A phenylalanine on a strand near the target's N-terminus is the most distinctive residue of this site, offering both a hydrophobic ring and a backbone open to hydrogen bonding. Around it lie a helix and several acidic residues. The target is the plasmid maintenance system killer protein from Arcicella, and the binder is an antibody Fv.

Target sequence: MIVEFISEELLNLYVGNQKGKPKFQESVLRQYRKVIDLMLSVESIADLRQFKSLNLHALERELVGKFAVRVNMKYRIVFSLIEDEIQIEGILVEDLTDYH

Starting design: VH: DVQLQESGPSLVKPSQTLSLTCSVTGDSISSLELSWIRKFPGNRLEYMGYVDSYGEAYYNPSLKSRISITRDTSKNQYYLDLNSVTTEDTATYYCANRYGRYWGQGTLVTVSA VL: DIVLTQSPATLSVTPGNSVSLSCRASQSIFNNLHWYQQKSHESPRLLIKYTSKLESGIPSRFSGSGSGTDFTLSINSVETEDFGMYFCQQRFIIQVTFGGGTKLEIK

All structures and outcomes here are computed by a model, and none is measured. Numbering is sequential along each chain. Binder residues are marked VH or VL, and unmarked residues belong to the target. Each variant is made from and compared with the current lead, initially the starting design.

What happens with VH Arg101Tyr/VL Phe30Arg, in CDR-H3 and CDR-L1?

Prediction: The pair is expected to hurt and is dropped. In the current lead, VH Arg101 forms salt bridges with Asp84 and Glu85, and VL Phe30 rests against Tyr14 on the helix. The variant cannot be placed reliably on the target. Losing either the charge pairing or the hydrophobic contact could be responsible.

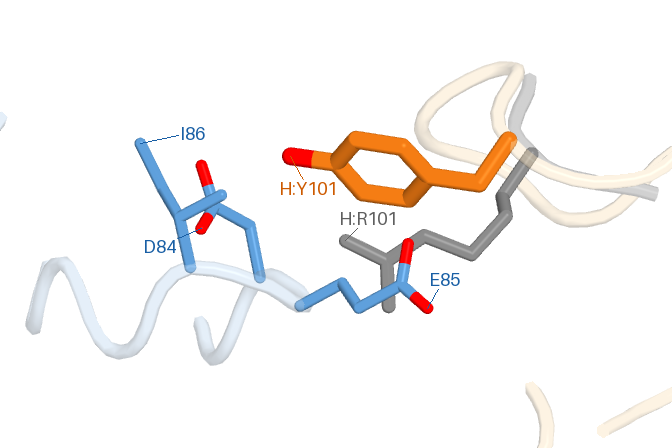
VH Arg101Tyr near Asp84, Glu85 and Ile86, with the old side chain gray, the new one orange and target residues blue. These views use one predicted model apiece and draw its polar contacts as dashes; some don't hold up in repeat predictions, and the text doesn't count them.

How does VH Tyr99Arg, in CDR-H3, fare?

Prediction: The replacement is predicted to be advantageous, and this variant becomes the current lead. The tyrosine lies against Ile82, whereas the arginine lies along Asp84 and Glu89 and forms salt bridges with them. A long, flexible side chain appears to suit this acidic patch better than a rigid ring.

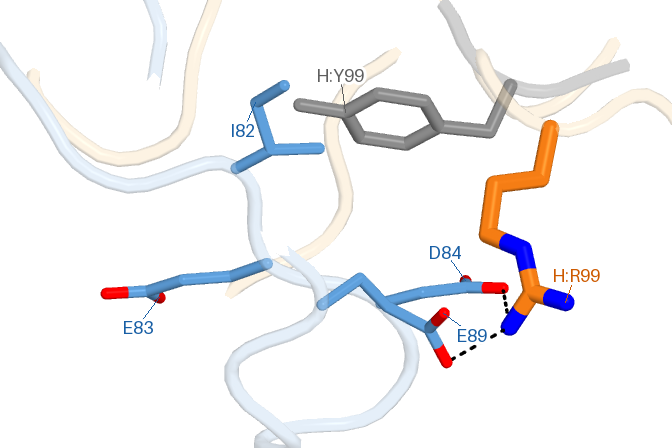
VH Tyr99Arg with target Ile82, Glu83, Asp84 and Glu89.

What does VL Ile93Thr do in CDR-L3?

Prediction: The predicted effect is negative, so isoleucine stays. Threonine still touches Glu8 and Leu11 and adds Ser7, but neighboring VL Ile94 loses its backbone hydrogen bond to Phe5. VL Glu55 also ends up near the similarly charged Asp84. A smaller, polar side chain is probably a poorer partner for Leu11.

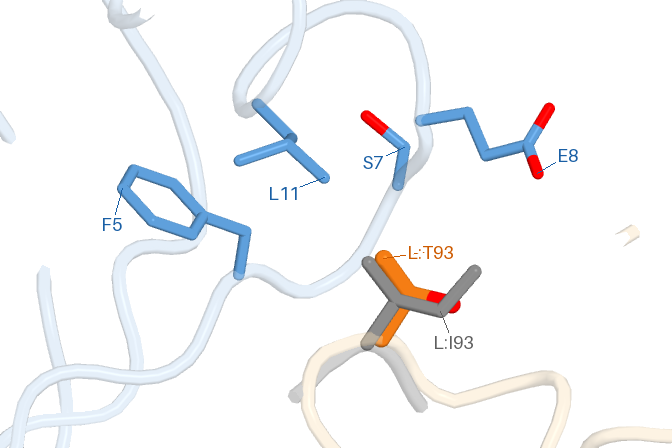
VL Ile93Thr with target Phe5, Ser7, Glu8 and Leu11.

What follows from VH Arg99Met?

Prediction: Methionine is predicted to be tolerated, and the current lead keeps arginine. The salt bridges from this position to Asp84 and Glu89 give way to packing against Ile82 and Asp84. Meanwhile, VH Arg101 pairs with Asp84 and VH Arg98 meets Ile82. Charge at VH position 99 thus seems dispensable, perhaps because its neighbors compensate.

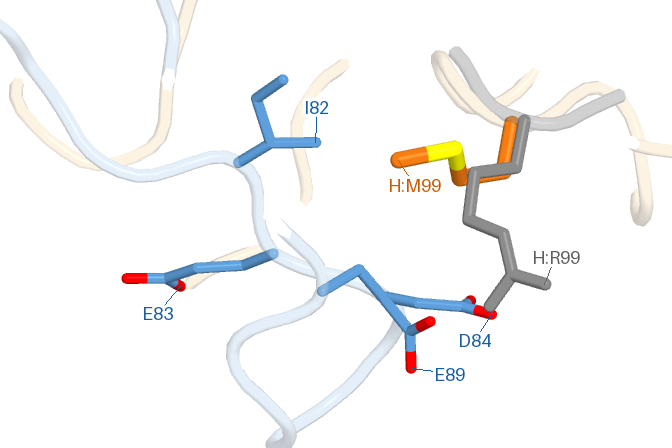
VH Arg99Met beside target Ile82, Glu83, Asp84 and Glu89.

How does the design respond to VH Tyr54Ile, in CDR-H2?

Prediction: Modelled binding is about the same, and tyrosine is retained. Its ring sits against Gly65 in a target loop, while isoleucine only grazes Val64. VH Arg99 gains a salt bridge to Glu4. The Gly65 contact appears either minor or easily offset.

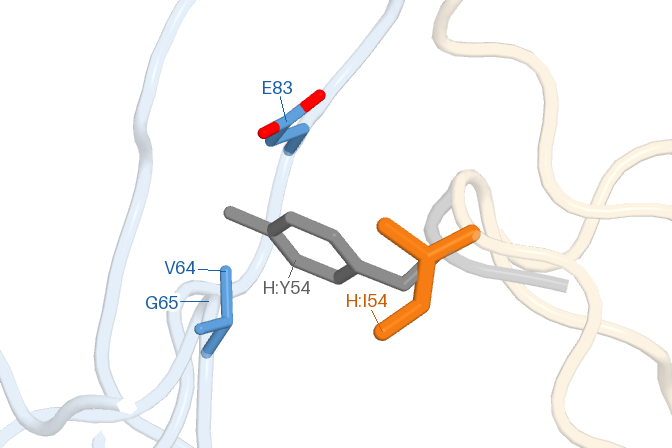
VH Tyr54Ile near target Val64, Gly65 and Glu83.

What is the effect of VH Asn97His/VL Asn32Tyr, in CDR-H3 and CDR-L1?

Prediction: This variant is far less likely to bind, by the model, and is discarded. VH Asn97 only brushes Asp84, but VL Asn32 hydrogen-bonds to Glu4. Larger rings may crowd the interface or break that bond. The variant has no dependable modelled arrangement, and neither replacement can be blamed alone.

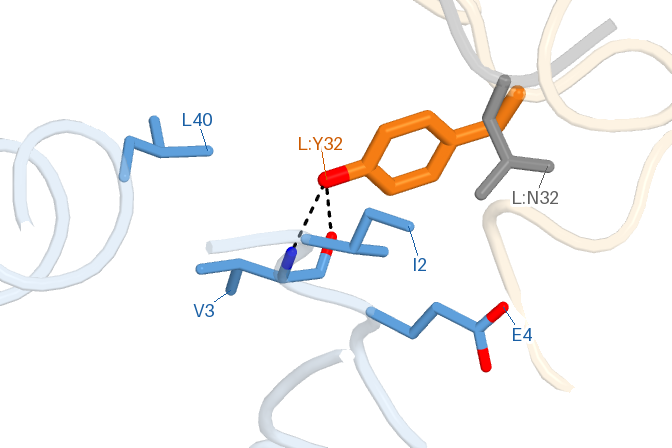
VL Asn32Tyr with target Ile2, Val3, Glu4 and Leu40.

What comes of VH Ser30Gln/VH Tyr50His, in CDR-H1 and CDR-H2?

Prediction: The predicted effect is neutral, and neither is adopted. VH position 30 makes no lasting contact with either side chain, and histidine gives up only the faint touch of VH Tyr50 on Leu92. The contact between VL Phe30 and Tyr14 also disappears, without evident cost.

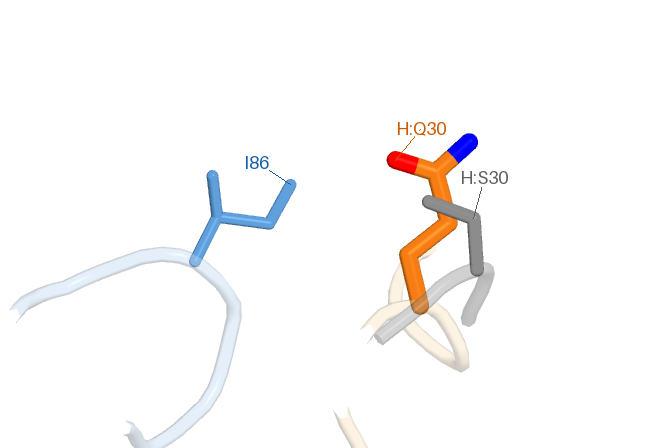
VH Ser30Gln and target Ile86.

How does VL Asn32Lys/VL Tyr50Trp, in CDR-L1 and CDR-L2, compare?

Prediction: A much weaker binder is expected, so the current lead stands. The original residues hold the target's N-terminal strand, VL Asn32 bonding to Glu4 and VL Tyr50 covering Ile2. Lysine might seem a good match for Glu4, yet no trustworthy complex emerges. Both replacements are larger, so room along this strand may be limited.

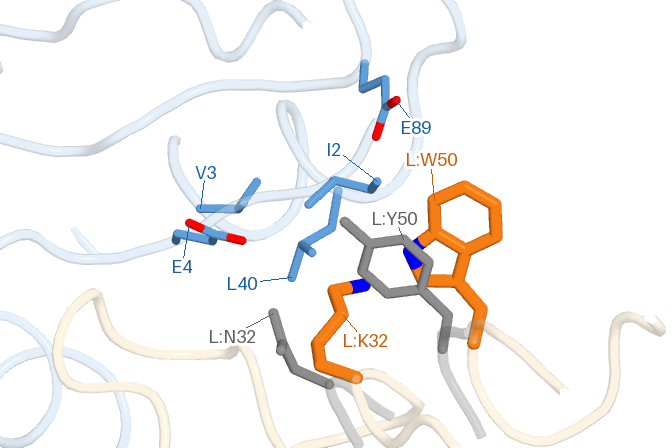
VL Asn32Lys/VL Tyr50Trp with target Ile2, Val3, Glu4, Leu40 and Glu89.

What does VH Glu56Gln do in CDR-H2?

Prediction: It is expected neither to help nor to hurt, and is not kept. Removing a negative charge could be useful against an acidic site, but neither side chain steadily engages the target, which probably explains the indifference.

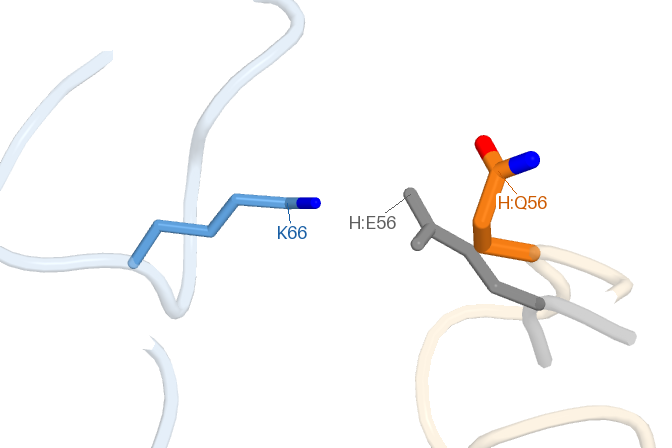
VH Glu56Gln and target Lys66.

What happens with VL Phe30Leu/VL Phe92Val, in CDR-L1 and CDR-L3?

Prediction: A much stronger binder is expected, and both replacements enter the current lead. VL Leu30 keeps the contact with Tyr14. VL Val92 keeps the backbone hydrogen bond to Phe5 and the packing against Phe5 and Leu11. Nearby, VL Gln27 now presses against Glu8 and hydrogen-bonds to Asn12. Smaller hydrophobic side chains may let these loops settle better against the helix, though the gain cannot be assigned to either alone.

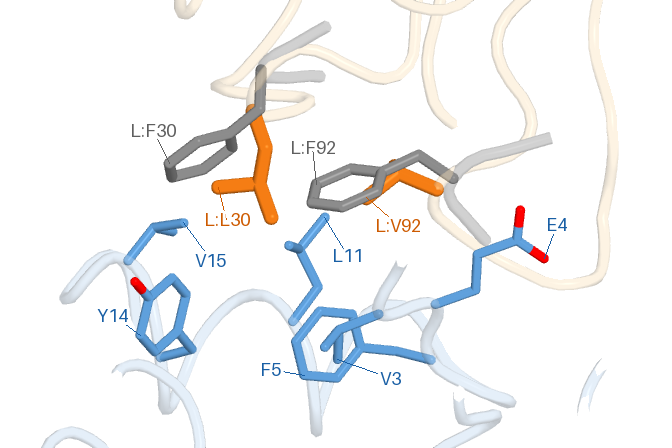
VL Phe30Leu/VL Phe92Val with target Phe5, Leu11, Tyr14 and Val15.

What is the effect of VH Tyr54Glu/VL Val92Ile?

Prediction: The pair is predicted to be tolerated, but is not carried forward. VH Tyr54 by now only skims Gly65, and glutamate finds no steady partner. VL Ile92 reproduces valine's backbone bond to Phe5 and its contacts with Phe5 and Leu11.

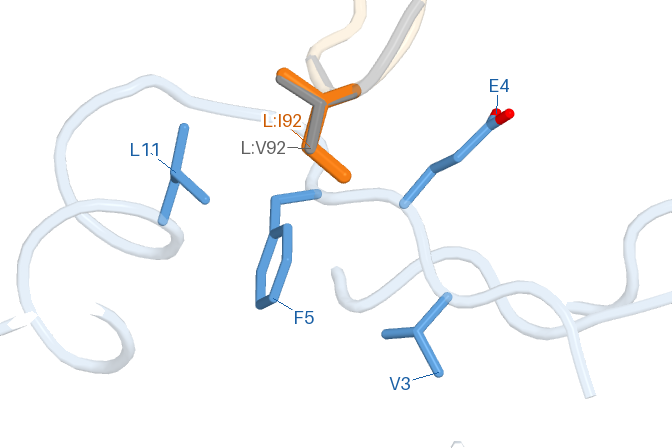
VL Val92Ile, from the paired variant, with target Val3, Glu4, Phe5 and Leu11.

How does VL Val92Ile fare alone?

Prediction: It is about as likely to bind, by the model, and valine stays. The contacts with Phe5 and Leu11 again persist, although VH Tyr102 no longer leans on Glu85. Either branched aliphatic side chain seems to fit this hydrophobic patch.

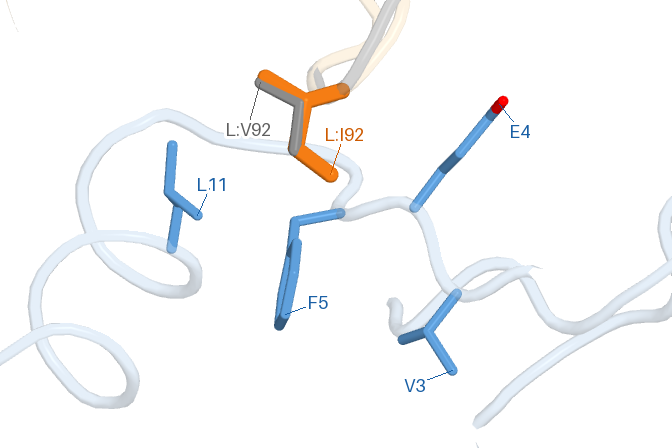
VL Val92Ile alone, with target Val3, Glu4, Phe5 and Leu11.

What follows from VH Ser31Pro, in CDR-H1?

Prediction: Little change in binding is expected, and serine remains. Proline loses the serine's contact with Ile86, and VH Tyr102 loses both its hydrogen bond and its packing with Glu85. These contacts with the target loop appear to contribute little.

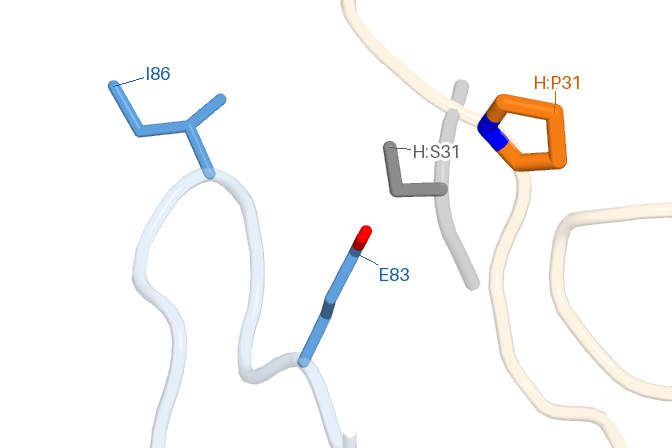
VH Ser31Pro near target Glu83 and Ile86.

What does VL Ile93Thr do now that it sits beside VL Val92?

Prediction: It is again predicted to be damaging and is left out. Threonine preserves the contacts with Ser7, Glu8 and Leu11 and even adds Phe5, so the contacts alone do not explain the result. The same outcome in both backgrounds suggests that isoleucine's hydrophobic bulk matters.

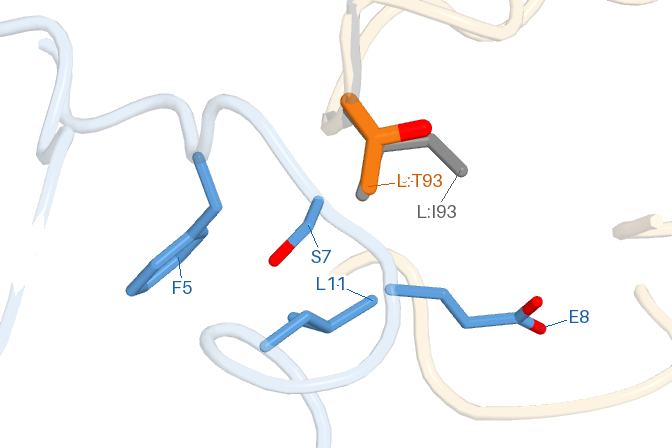
VL Ile93Thr among target Phe5, Ser7, Glu8 and Leu11.

How does the design respond to VL Arg91Ser, in CDR-L3?

Prediction: The predicted effect is neutral, leaving the current lead unchanged. This arginine forms a salt bridge with Glu4 in the starting design but now scarcely reaches it, and serine does no more. VL Asn32 shifts its hydrogen bond from Glu4 to the backbone of Val3, apparently an even trade.

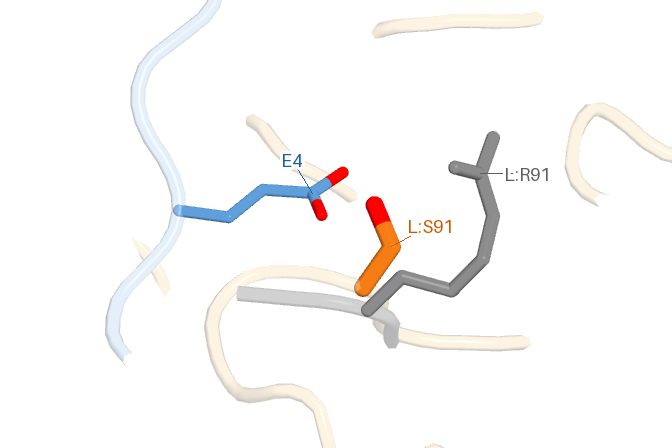
VL Arg91Ser and target Glu4.

What comes of VH Ser30Thr/VL Arg91Ser?

Prediction: Together they are predicted to be tolerated, and neither is taken up. VL Ser91 again just brushes Glu4, and VL Asn32 makes the same switch to Val3. Threonine at VH position 30, like serine, has no stable contact with the target.

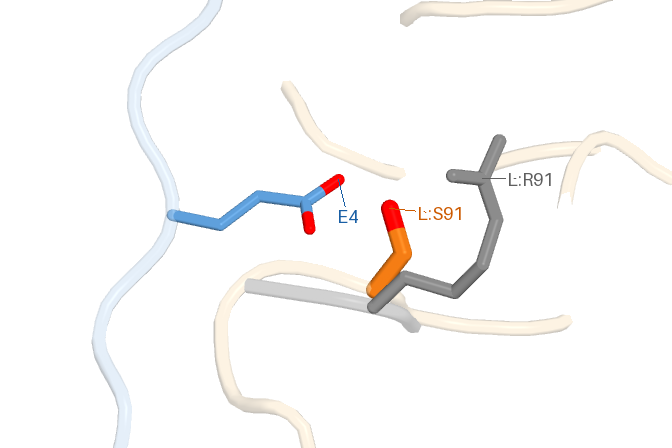
VL Arg91Ser, from the paired variant, beside target Glu4.

How does VL Leu30Phe/VL Tyr50Gly compare?

Prediction: The pair is expected to hurt greatly and is rejected. The restored phenylalanine reaches Phe5, Leu11 and Val15 as well as Tyr14, but glycine gives up the contact with Ile2. VL Gln27 loses its packing against Glu8 and its bond to Asn12, and VL Asp1 loses its backbone hydrogen bond to Glu8. The larger ring may displace CDR-L1, uncovering Ile2 may be costly, or both may apply.

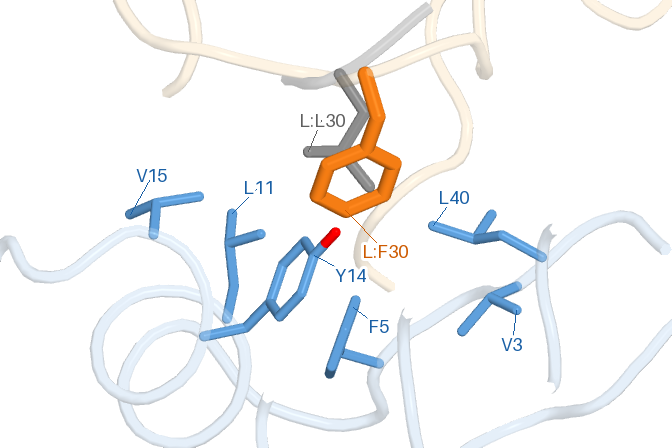
VL Leu30Phe with target Phe5, Leu11, Tyr14 and Val15.

The best design overall carries VH Tyr99Arg/VL Phe30Leu/VL Phe92Val. It is predicted to be a much stronger binder than the starting design, and its interface is modelled with confidence.

Final design: VH: DVQLQESGPSLVKPSQTLSLTCSVTGDSISSLELSWIRKFPGNRLEYMGYVDSYGEAYYNPSLKSRISITRDTSKNQYYLDLNSVTTEDTATYYCANRRGRYWGQGTLVTVSA VL: DIVLTQSPATLSVTPGNSVSLSCRASQSILNNLHWYQQKSHESPRLLIKYTSKLESGIPSRFSGSGSGTDFTLSINSVETEDFGMYFCQQRVIIQVTFGGGTKLEIK

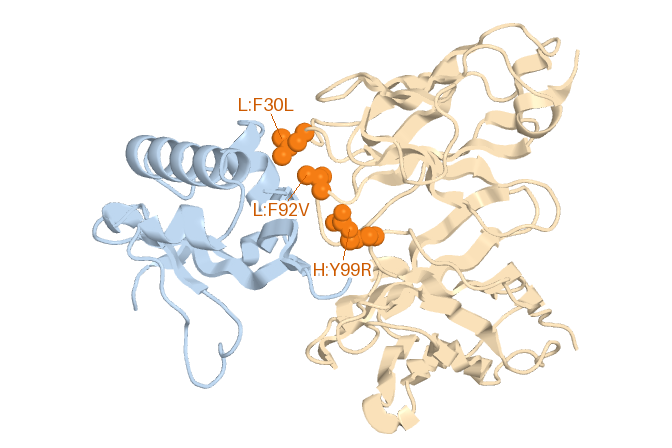
The final complex, with the target pale blue, the binder pale orange and the side chains of VH Tyr99Arg/VL Phe30Leu/VL Phe92Val as orange spheres.

The predictions favor a binder whose VL loops fit closely over the target's N-terminal strand and helix. VL positions 92 and 94 pair with the backbone of Phe5, while aliphatic side chains cover the hydrophobic surface: valine or isoleucine at VL 92, isoleucine at VL 93 against Leu11, and leucine at VL 30 against Tyr14. Around this core, VL Gln27 hydrogen-bonds to Glu8 and Asn12, VL Asn32 bonds to Glu4, and VL Tyr50 covers Ile2.

CDR-H3 meets the acidic residues, with VH Arg98 at Glu4 and VH Arg99 at Asp84 and Glu89. The model favors a long, flexible side chain at VH 99, where methionine serves about as well as arginine. VH positions 30, 31, 50, 54 and 56 and VL position 91 accept the replacements tried without predicted benefit.

The predictions argue most directly against threonine at VL 93. On the less certain evidence of paired replacements, they also disfavor phenylalanine at VL 30 and 92, arginine at VL 30 combined with loss of VH Arg101, larger residues at VL 32, and tryptophan or glycine in place of VL Tyr50.